User: A methionine on one helix, flanked by acidic and oily side chains, marks this site on a PIN domain-containing protein from Cyanophyceae. I have a 94-residue minibinder for it.

Target: MITDKVVIDSSVAIKWFIAQDYSLEANKILDAYQSQEITLIAPDLIYAEIGNIVWKIQRFQGLTNQDAEMIIDLFQQIQLKIFPADELLKDAYQFAVNYQRTVYDSLYLALSIRENCKFITADAKLYNAIYPKIQNIQLIKDWI

Starting binder: MKRILEINLDIDKKGRHFLIVRLEDDDEKNLRKVAREVLKIFKKYAKKSSIKQESEGVLSAEVDPEDSSKVVRKIMSAAKKNGYRQQFSIIKPN

Here is the predicted structure of the unmutated complex.
């Protein structure tokens, strides 16, 4: 049977590969995925976002090419269920207008609402702008 | 059955790469089997004088930065064959 779905964004996914605040909580999500308790879903935008985060870390904090490539490869091995941005675009645009957030952020919101599931983020500014008007959003620090 | 491999790649301020491998497994025989595989990988690819085993399931070694990805993948493969779920992260200096 289909497992529970959880939308994640790059702010959560990067914590799996770069030790940061709340990496322990992010690893609980990874463990739940690996034990087949949840399915991870995201807009296809997440790949560009992870790539850009890794690139910035390499540029400003000194990763080798091999270490950066390893993070990209390991992320690609996670079997995210990916939703094309063009399928989400109209809903995301409406959320961006209604909540004065970027279309980029709004893709994740639109997906979580469409799929009737939680959107887990580490972006407190996004969370505070949306909650409690949209209750699907949850901060990673509160993941149990 | 809970079997977890955690690998941390600790990069110091001089750019040296240290792998820290933590195995969690209720089956002590399976844990020892995977730990022996990790030791074999470290002995082949890591700086031999740096190899440490703090406990049956906690091992570490310094690796050449150009080899770190290869070593990590080999450890992950060995653990996956033995039923481990896997976590990997890089730790940078402050």
């Amino acid at each position: 049977m289909i497992t529970d779905k959880v939308v994640i964004d790059s702010s959560v996914a990067i914590k799996w590969f770069i030790a940061q605040d709340y990496s322990l909580e992010a690893n609980k999500i990874l463990d739940a995925y690996q034990s087949q308790e949840i399915t991870l879903i995201a807009p296809d935008l997440i790949y560009a976002e992870i790539g850009n985060i890794v690139w910035k870390i390499q540029r400003f904090q000194g990763l080798t090419n091999q270490d950066a490539e390893m993070i990209i490869d390991l992320f690609q091995q996670i079997q995210l269920k990916i939703f094309p941005a063009d399928e989400l675009l109209k809903d995301a645009y409406q959320f961006a207008v209604n909540y004065q957030r970027t279309v980029y952020d709004s893709l994740y919101l639109a997906l979580s609402i469409r799929e009737n599931c939680k959107f887990i983020t580490a972006d407190a500014k996004l969370y505070n702008a949306i909650y409690p008007k949209i209750q699907n959003i949850q901060l990673i620090k509160d993941w149990i | 059955m809970k079997r977890i491999l955690e690998i941390n790649l600790d990069i110091d301020k001089k750019g040296r790469h240290f792998l820290i491998v933590r195995l969690e497994d209720d089956d002590e025989k399976n844990l020892r089997k995977v730990a022996r595989e990790v030791l074999k990988i470290f002995k082949k690819y890591a700086k031999k004088s740096s190899i440490k085993q703090e406990s049956e399931g906690v091992l570490s070694a310094e690796v050449d930065p150009e080899d770190s990805s290869k070593v990590v993948r080999k450890i992950m493969s060995a653990a996956k064959k033995n039923g481990y779920r896997q976590q990997f992260s890089i730790i940078k200096p402050n």

How does it sit?

Model: Its second helix lies against the target's Met70, and its fifth strand pairs with the target's Phe17 and Ala19 backbone. Every structure and effect on binding here is a model's prediction, plausible but unmeasured. Changes are in the binder; three-letter names denote target residues unless marked otherwise.

User: The first trial makes S68E, R73Y and M76F in that helix and F88W in that strand. The originals touch Asp67, Asp73, Leu74, and Met70 with Leu74, respectively.

Model: It ranks far worse than the start, which remains the baseline. No reliable pose emerges, so blame cannot be assigned.

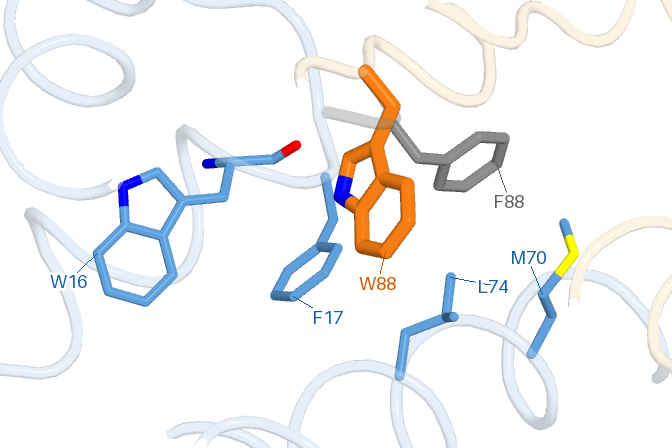
F88W near Met70 and Leu74, with the old side chain gray, the new orange and target residues blue. Each close-up shows one of several predicted models, with close polar atoms joined by dashes; the text counts only contacts that most of the models share.

User: What about E66S, S68W, Q87H and F88M? The helix pair hydrogen-bond to Gln66 and Asp67; the strand pair contact Asn27, Met70 and Leu74.

Model: Far worse too, with no convincing placement. Trading hydrogen bonds for bulk while removing a ring may be too disruptive.

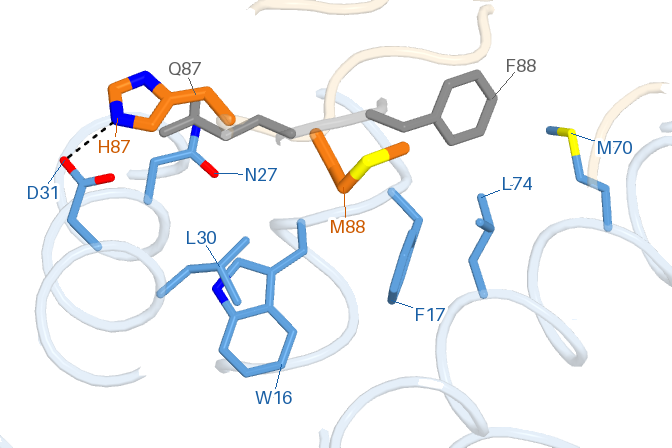
F88M and Q87H near Asn27, Met70 and Leu74.

User: And R73Y alone, replacing the salt bridge to Asp73?

Model: That ranks better and becomes the baseline. Tyrosine hydrogen-bonds to Asp73 and rests against Met70 and Leu74, probably helping by serving both polar and oily neighbors.

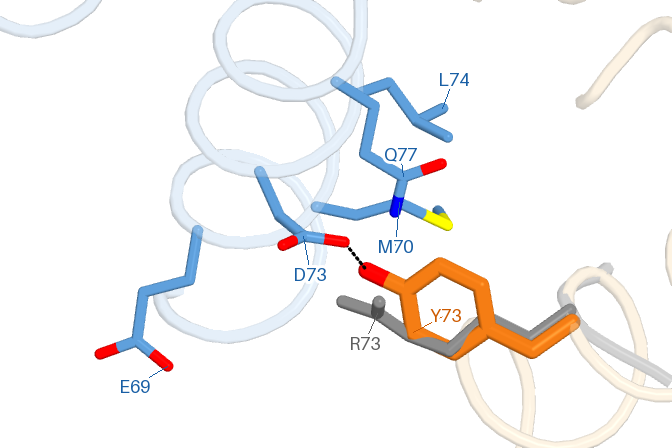
R73Y near Met70, Asp73 and Leu74.

User: Next come helix changes P65E and M76Y. The proline grazes Thr64 and Gln66; the methionine meets Leu74.

Model: The pair ranks far worse, and the pose is uncertain. Position 76 may lack room for a ring, though neither change is isolated.

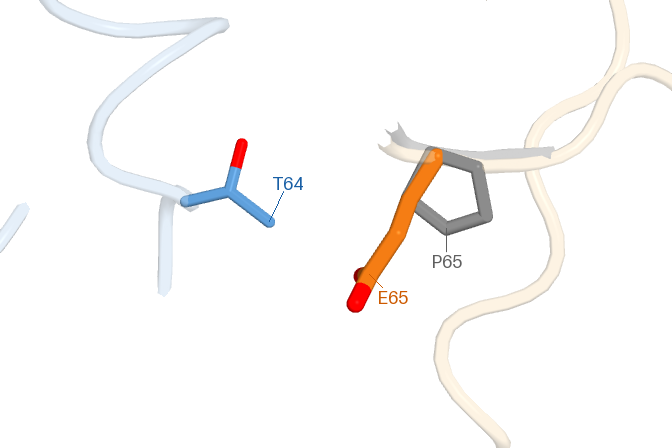
P65E near Thr64.

User: In the first strand, what do L9E and I11L do? Both originals skim Asp67, the leucine also Met70 and the isoleucine Leu63.

Model: They rank far worse, without a dependable pose. Glutamate might repel Asp67 or unsettle the binder's fold.

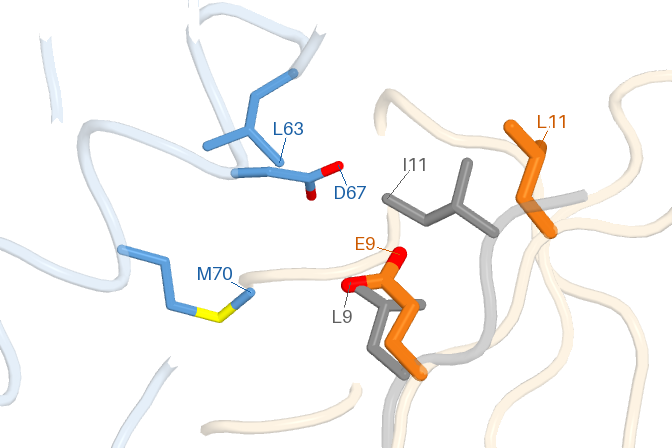
L9E and I11L, laid onto the earlier pose, near Leu63, Asp67 and Met70.

User: Consider K2N, Y73K, R85L and Q86T. Loop position 2 brushes Asp31, and 73 spans Met70, Asp73 and Leu74. In the fifth strand, 85 forms a salt bridge with Asp31 and 86 bonds to Gln34.

Model: This ranks worse. Threonine adds a bond to Gln34, but leucine gives up the Asp31 bridge. Lysine pairs with Asp73 without the tyrosine's packing, a likely cost.

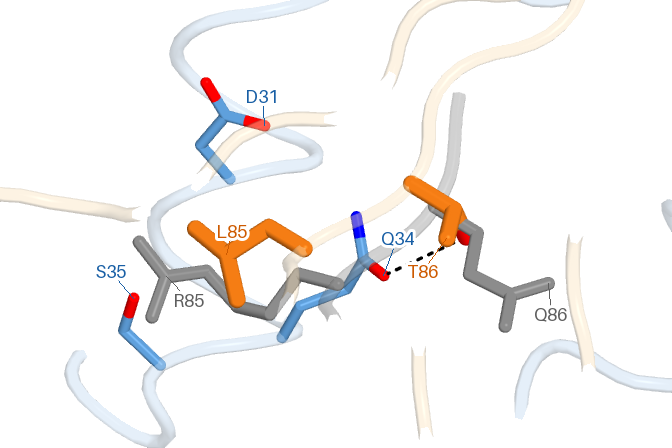
R85L and Q86T near Asp31, Gln34 and Ser35.

User: How about E6R and S89Q? The first-strand glutamate has no lasting contact; the fifth-strand serine touches Phe17.

Model: Together they rank better and are carried forward. Arginine forms a salt bridge with Asp31, while glutamine reaches the Lys15 backbone and lies along Phe17, Ile18 and Ala19. Either charge matching or longer reach could explain it.

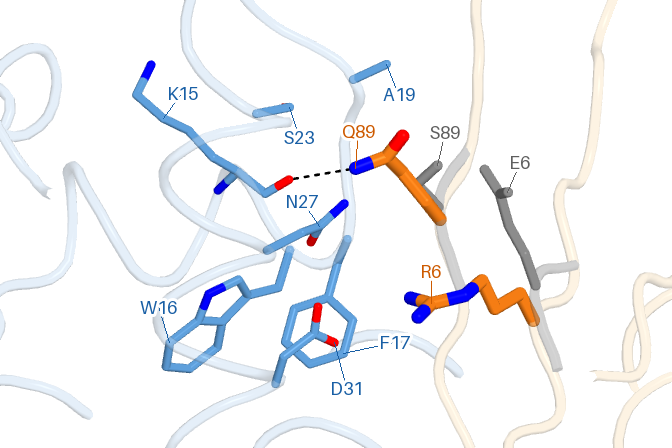
S89Q and E6R near Lys15, Phe17, Ala19 and Asp31.

User: Take V72I, Q86E, Q87E and K92I. Helix position 72 touches Met70, 86 bonds to Gln34, 87 to Asp31 and Gln34, and loop position 92 to the Gln61 and Gly62 backbone.

Model: The set ranks far worse. Isoleucine at 92 finds Ile18 and Leu63, but glutamate at 87 sits near Asp31, and the bridge from the binder's Arg6 disappears. Repulsion is a plausible cause.

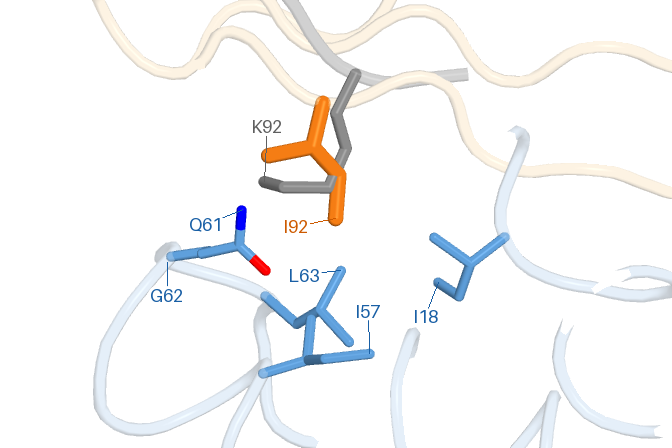
K92I near Ile18, Gln61 and Leu63.

User: Then Q87R alone? That glutamine also leans on Leu30.

Model: It ranks worse. Arginine pairs with Asp31, but the binder's Arg6 loses that partner and its Gln86 loses the backbone bond to Gln34. The arginines seemingly compete.

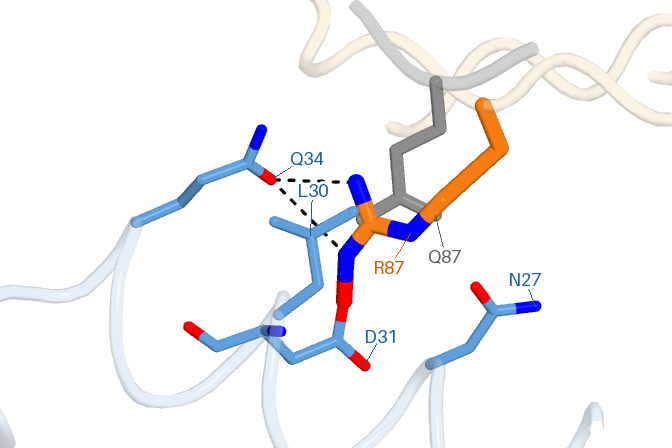
Q87R near Leu30, Asp31 and Gln34.

User: What of S69V in the helix with F88V? Both originals touch Met70, the phenylalanine also Leu74.

Model: The result ranks worse. Valine at 69 adds Gln66, but positions 88 and 73 both lose Met70. The missing ring probably leaves a gap.

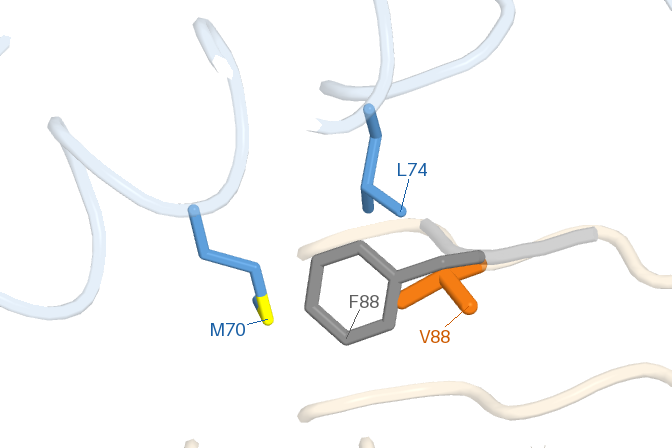
F88V near Met70 and Leu74.

User: And S69G with I90M? The serine meets Met70; the isoleucine supplies the strand pairing and contacts Ile18, Leu63 and Ile71.

Model: That ranks far worse. Pairing survives and methionine adds Asp67, but glycine scarcely reaches Met70. Glycine may loosen the helix, and methionine may fit less snugly.

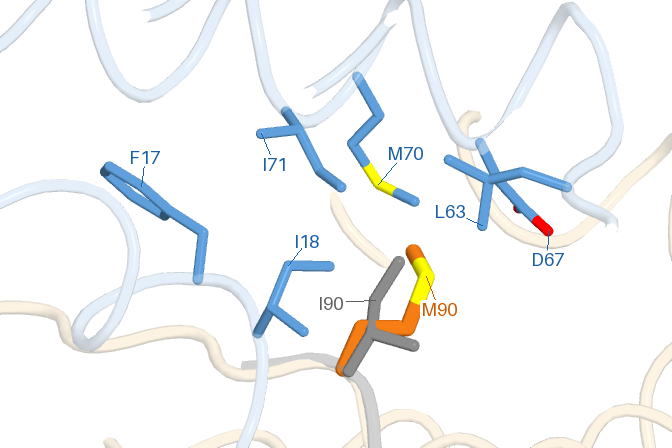
I90M near Ile18, Leu63, Asp67 and Ile71.

User: Now H17R, R85L, Q86F and K92L. The second-strand histidine bonds to Asp67, positions 85 and 86 to Gln34, and the lysine to Gln61 and Gly62.

Model: These rank better, giving a new baseline. Arginine forms a salt bridge with Asp67, and phenylalanine keeps the Gln34 backbone bond while reaching Leu74. Leucines at 85 and 92 meet Gln34 and Ile18, respectively. Charge pairing and oily contact may both contribute.

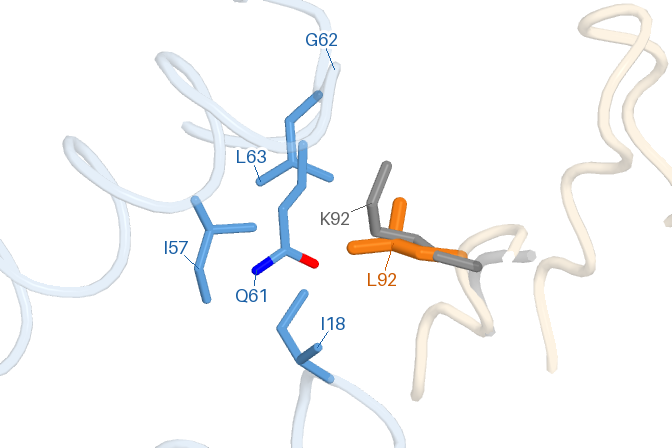
K92L near Ile18 and Gln61.

User: Suppose V72E, Q87Y, I90V and I91V. Position 72 touches Met70; 87 meets Leu30, Asp31 and Gln34; 90 meets Leu63, Asp67 and Ile71; neighboring 91 touches Ala19.

Model: The combination ranks worse. Glutamate approaches the like-charged Asp67, tyrosine drops Gln34, and valine at 90 misses Ile71. Repulsion and thinner packing are likely contributors.

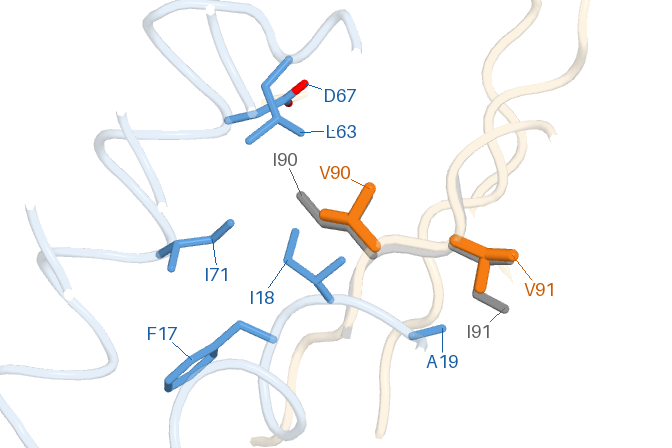
I90V and I91V near Ala19, Leu63 and Ile71.

User: What follows from R17H, V72Y, F86S and Q89M? The originals engage Asp67, Met70, Gln34 with Leu74, and Lys15 with Phe17 through Ala19, respectively.

Model: They rank worse. Methionine adds Trp16 and Ser23 but loses the Lys15 bond. The Asp67 salt bridge and several contacts with Met70 and Leu74 also go, apparently outweighing the gain.

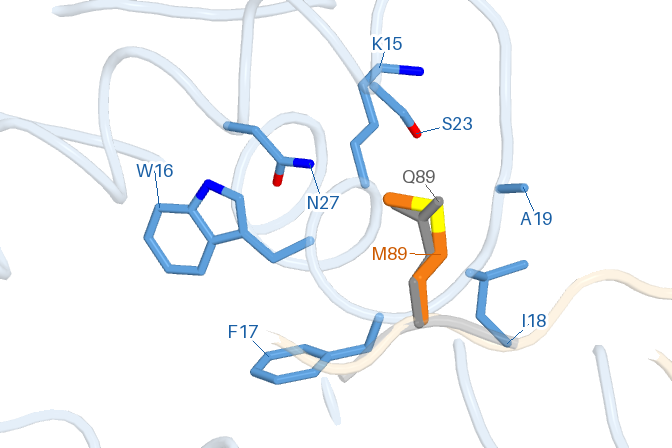
Q89M near Lys15, Trp16, Phe17 and Ser23.

User: How do K2Y, I11R, S69I and Q87W fare? Position 2 touches Ser35, 11 grazes Asp67, 69 meets Met70, and 87 bonds to Asp31 and Gln34.

Model: Far worse, despite new bonds from tyrosine to Ser35 and Glu37 and from arginine to Gly62 and Asp67. Tryptophan shifts toward Leu24 and Asn27, and the binder's Arg6 loses Asp31, perhaps through crowding.

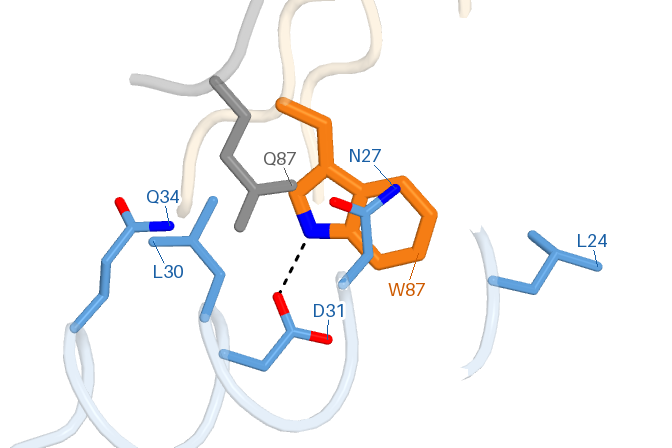
Q87W near Leu24, Asn27 and Asp31.

User: And I11F alone, where isoleucine only skims Asp67?

Model: It ranks about the same, so the baseline stays. The ring finds no stable partner, and contacts around Asp31 reshuffle without evident net effect.

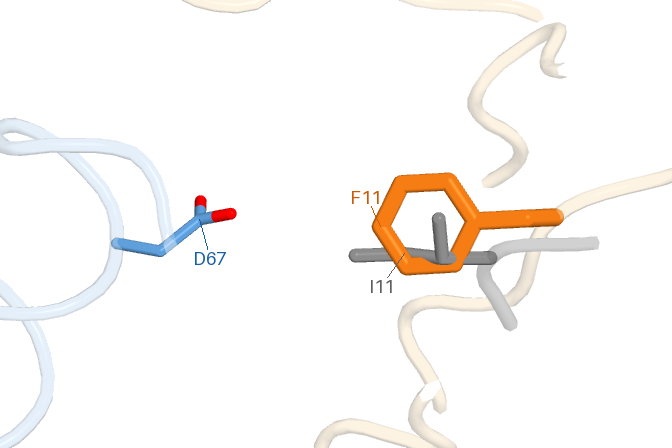
I11F near Asp67.

User: What about D10I, S69V, M76I and I91V? The first-strand aspartate has no steady partner; the others touch Met70, Leu74 and Ala19.

Model: The design ranks better and takes over as baseline. Valine at 69 adds Gln66, positions 76 and 91 keep their partners, and 10 still makes no steady contact. The binder's Lys80 and Phe86 gain Gln77. Compact branched side chains may seat the helix better.

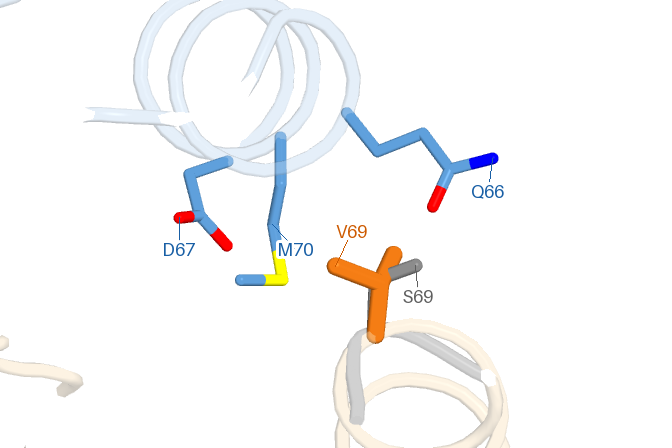
S69V near Gln66, Asp67 and Met70.

User: Take I11N, F86V, F88N and I90M. Position 11 brushes Asp67; 86 covers Leu74, Gln77 and Ile78; 88 covers Met70 and Leu74; 90 meets Asp67 and Ile71.

Model: This ranks far worse. Valine keeps only its Gln34 backbone bond, asparagine at 88 loses Met70, and methionine loses Ile71. Removing both rings probably uncovers the oily patch.

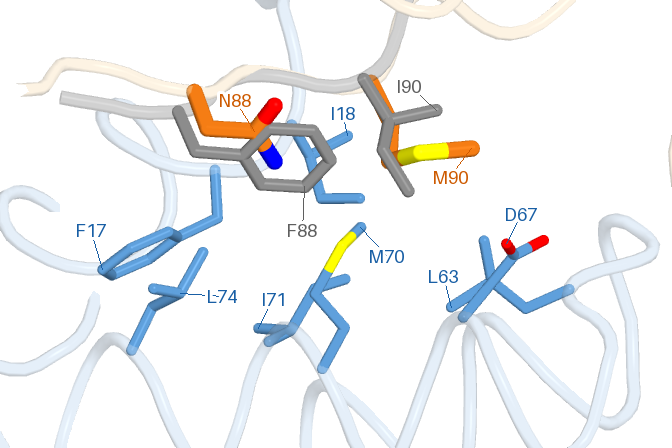
I90M and F88N near Met70, Ile71 and Leu74.

User: And V69N, Y73R, F88K and V91I? The first three share Met70, also touching Gln66, Asp73 and Leu74, respectively; 91 meets Ala19.

Model: They too rank far worse. Asparagine bonds to Asp67 and arginine pairs with Asp73, but the binder's Ile76 loses Leu74. Although lysine still reaches Met70 and Leu74, burying its charge there is probably costly.

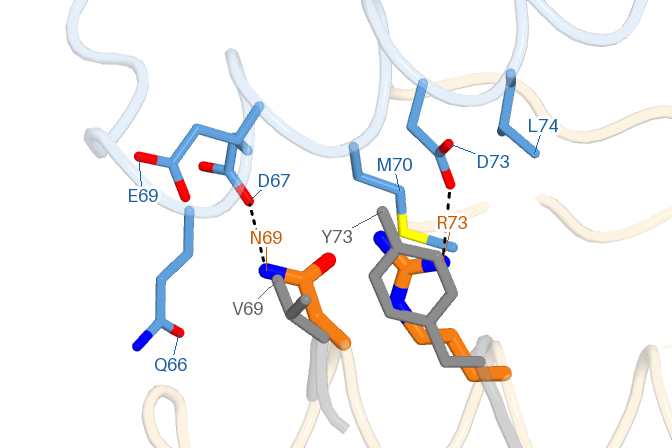
Y73R and V69N near Asp67, Met70 and Asp73.

User: Which design is best overall?

Model: The one carrying E6R, D10I, H17R, S69V, R73Y, M76I, R85L, Q86F, S89Q, I91V and K92L ranks far better than the start, with a confidently predicted interface.

Final binder: MKRILRINLIIDKKGRRFLIVRLEDDDEKNLRKVAREVLKIFKKYAKKSSIKQESEGVLSAEVDPEDSVKVVYKIISAAKKNGYLFQFQIVLPN

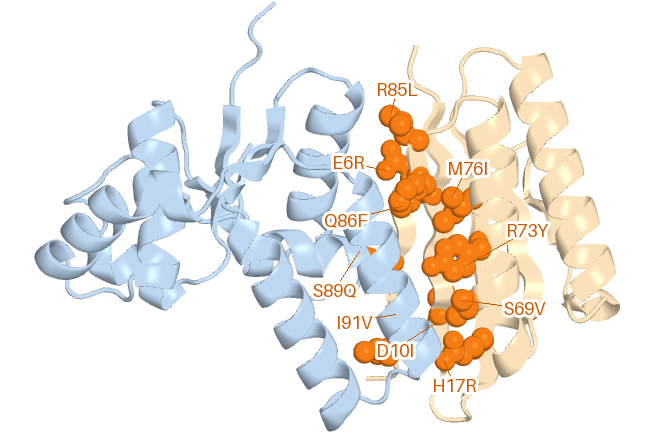
The final complex, target pale blue and binder pale orange, with changed side chains as orange spheres.

User: What does this target want?

Model: The predictions favor oily cover over Met70 and Leu74: rings at binder positions 73, 86 and 88, with compact branched side chains at 69, 72 and 76. They favor strand pairing through isoleucine at 90, glutamines at 87 and 89 for hydrogen bonds, and arginines at 6 and 17 facing Asp31 and Asp67. Only R73Y improves the ranking in isolation; the other gains belong to groups.

They disfavor acids near those aspartates, arginine or bulky rings at 87, and replacing the phenylalanine at 88. An added salt bridge is not expected to help if it displaces another or sacrifices packing.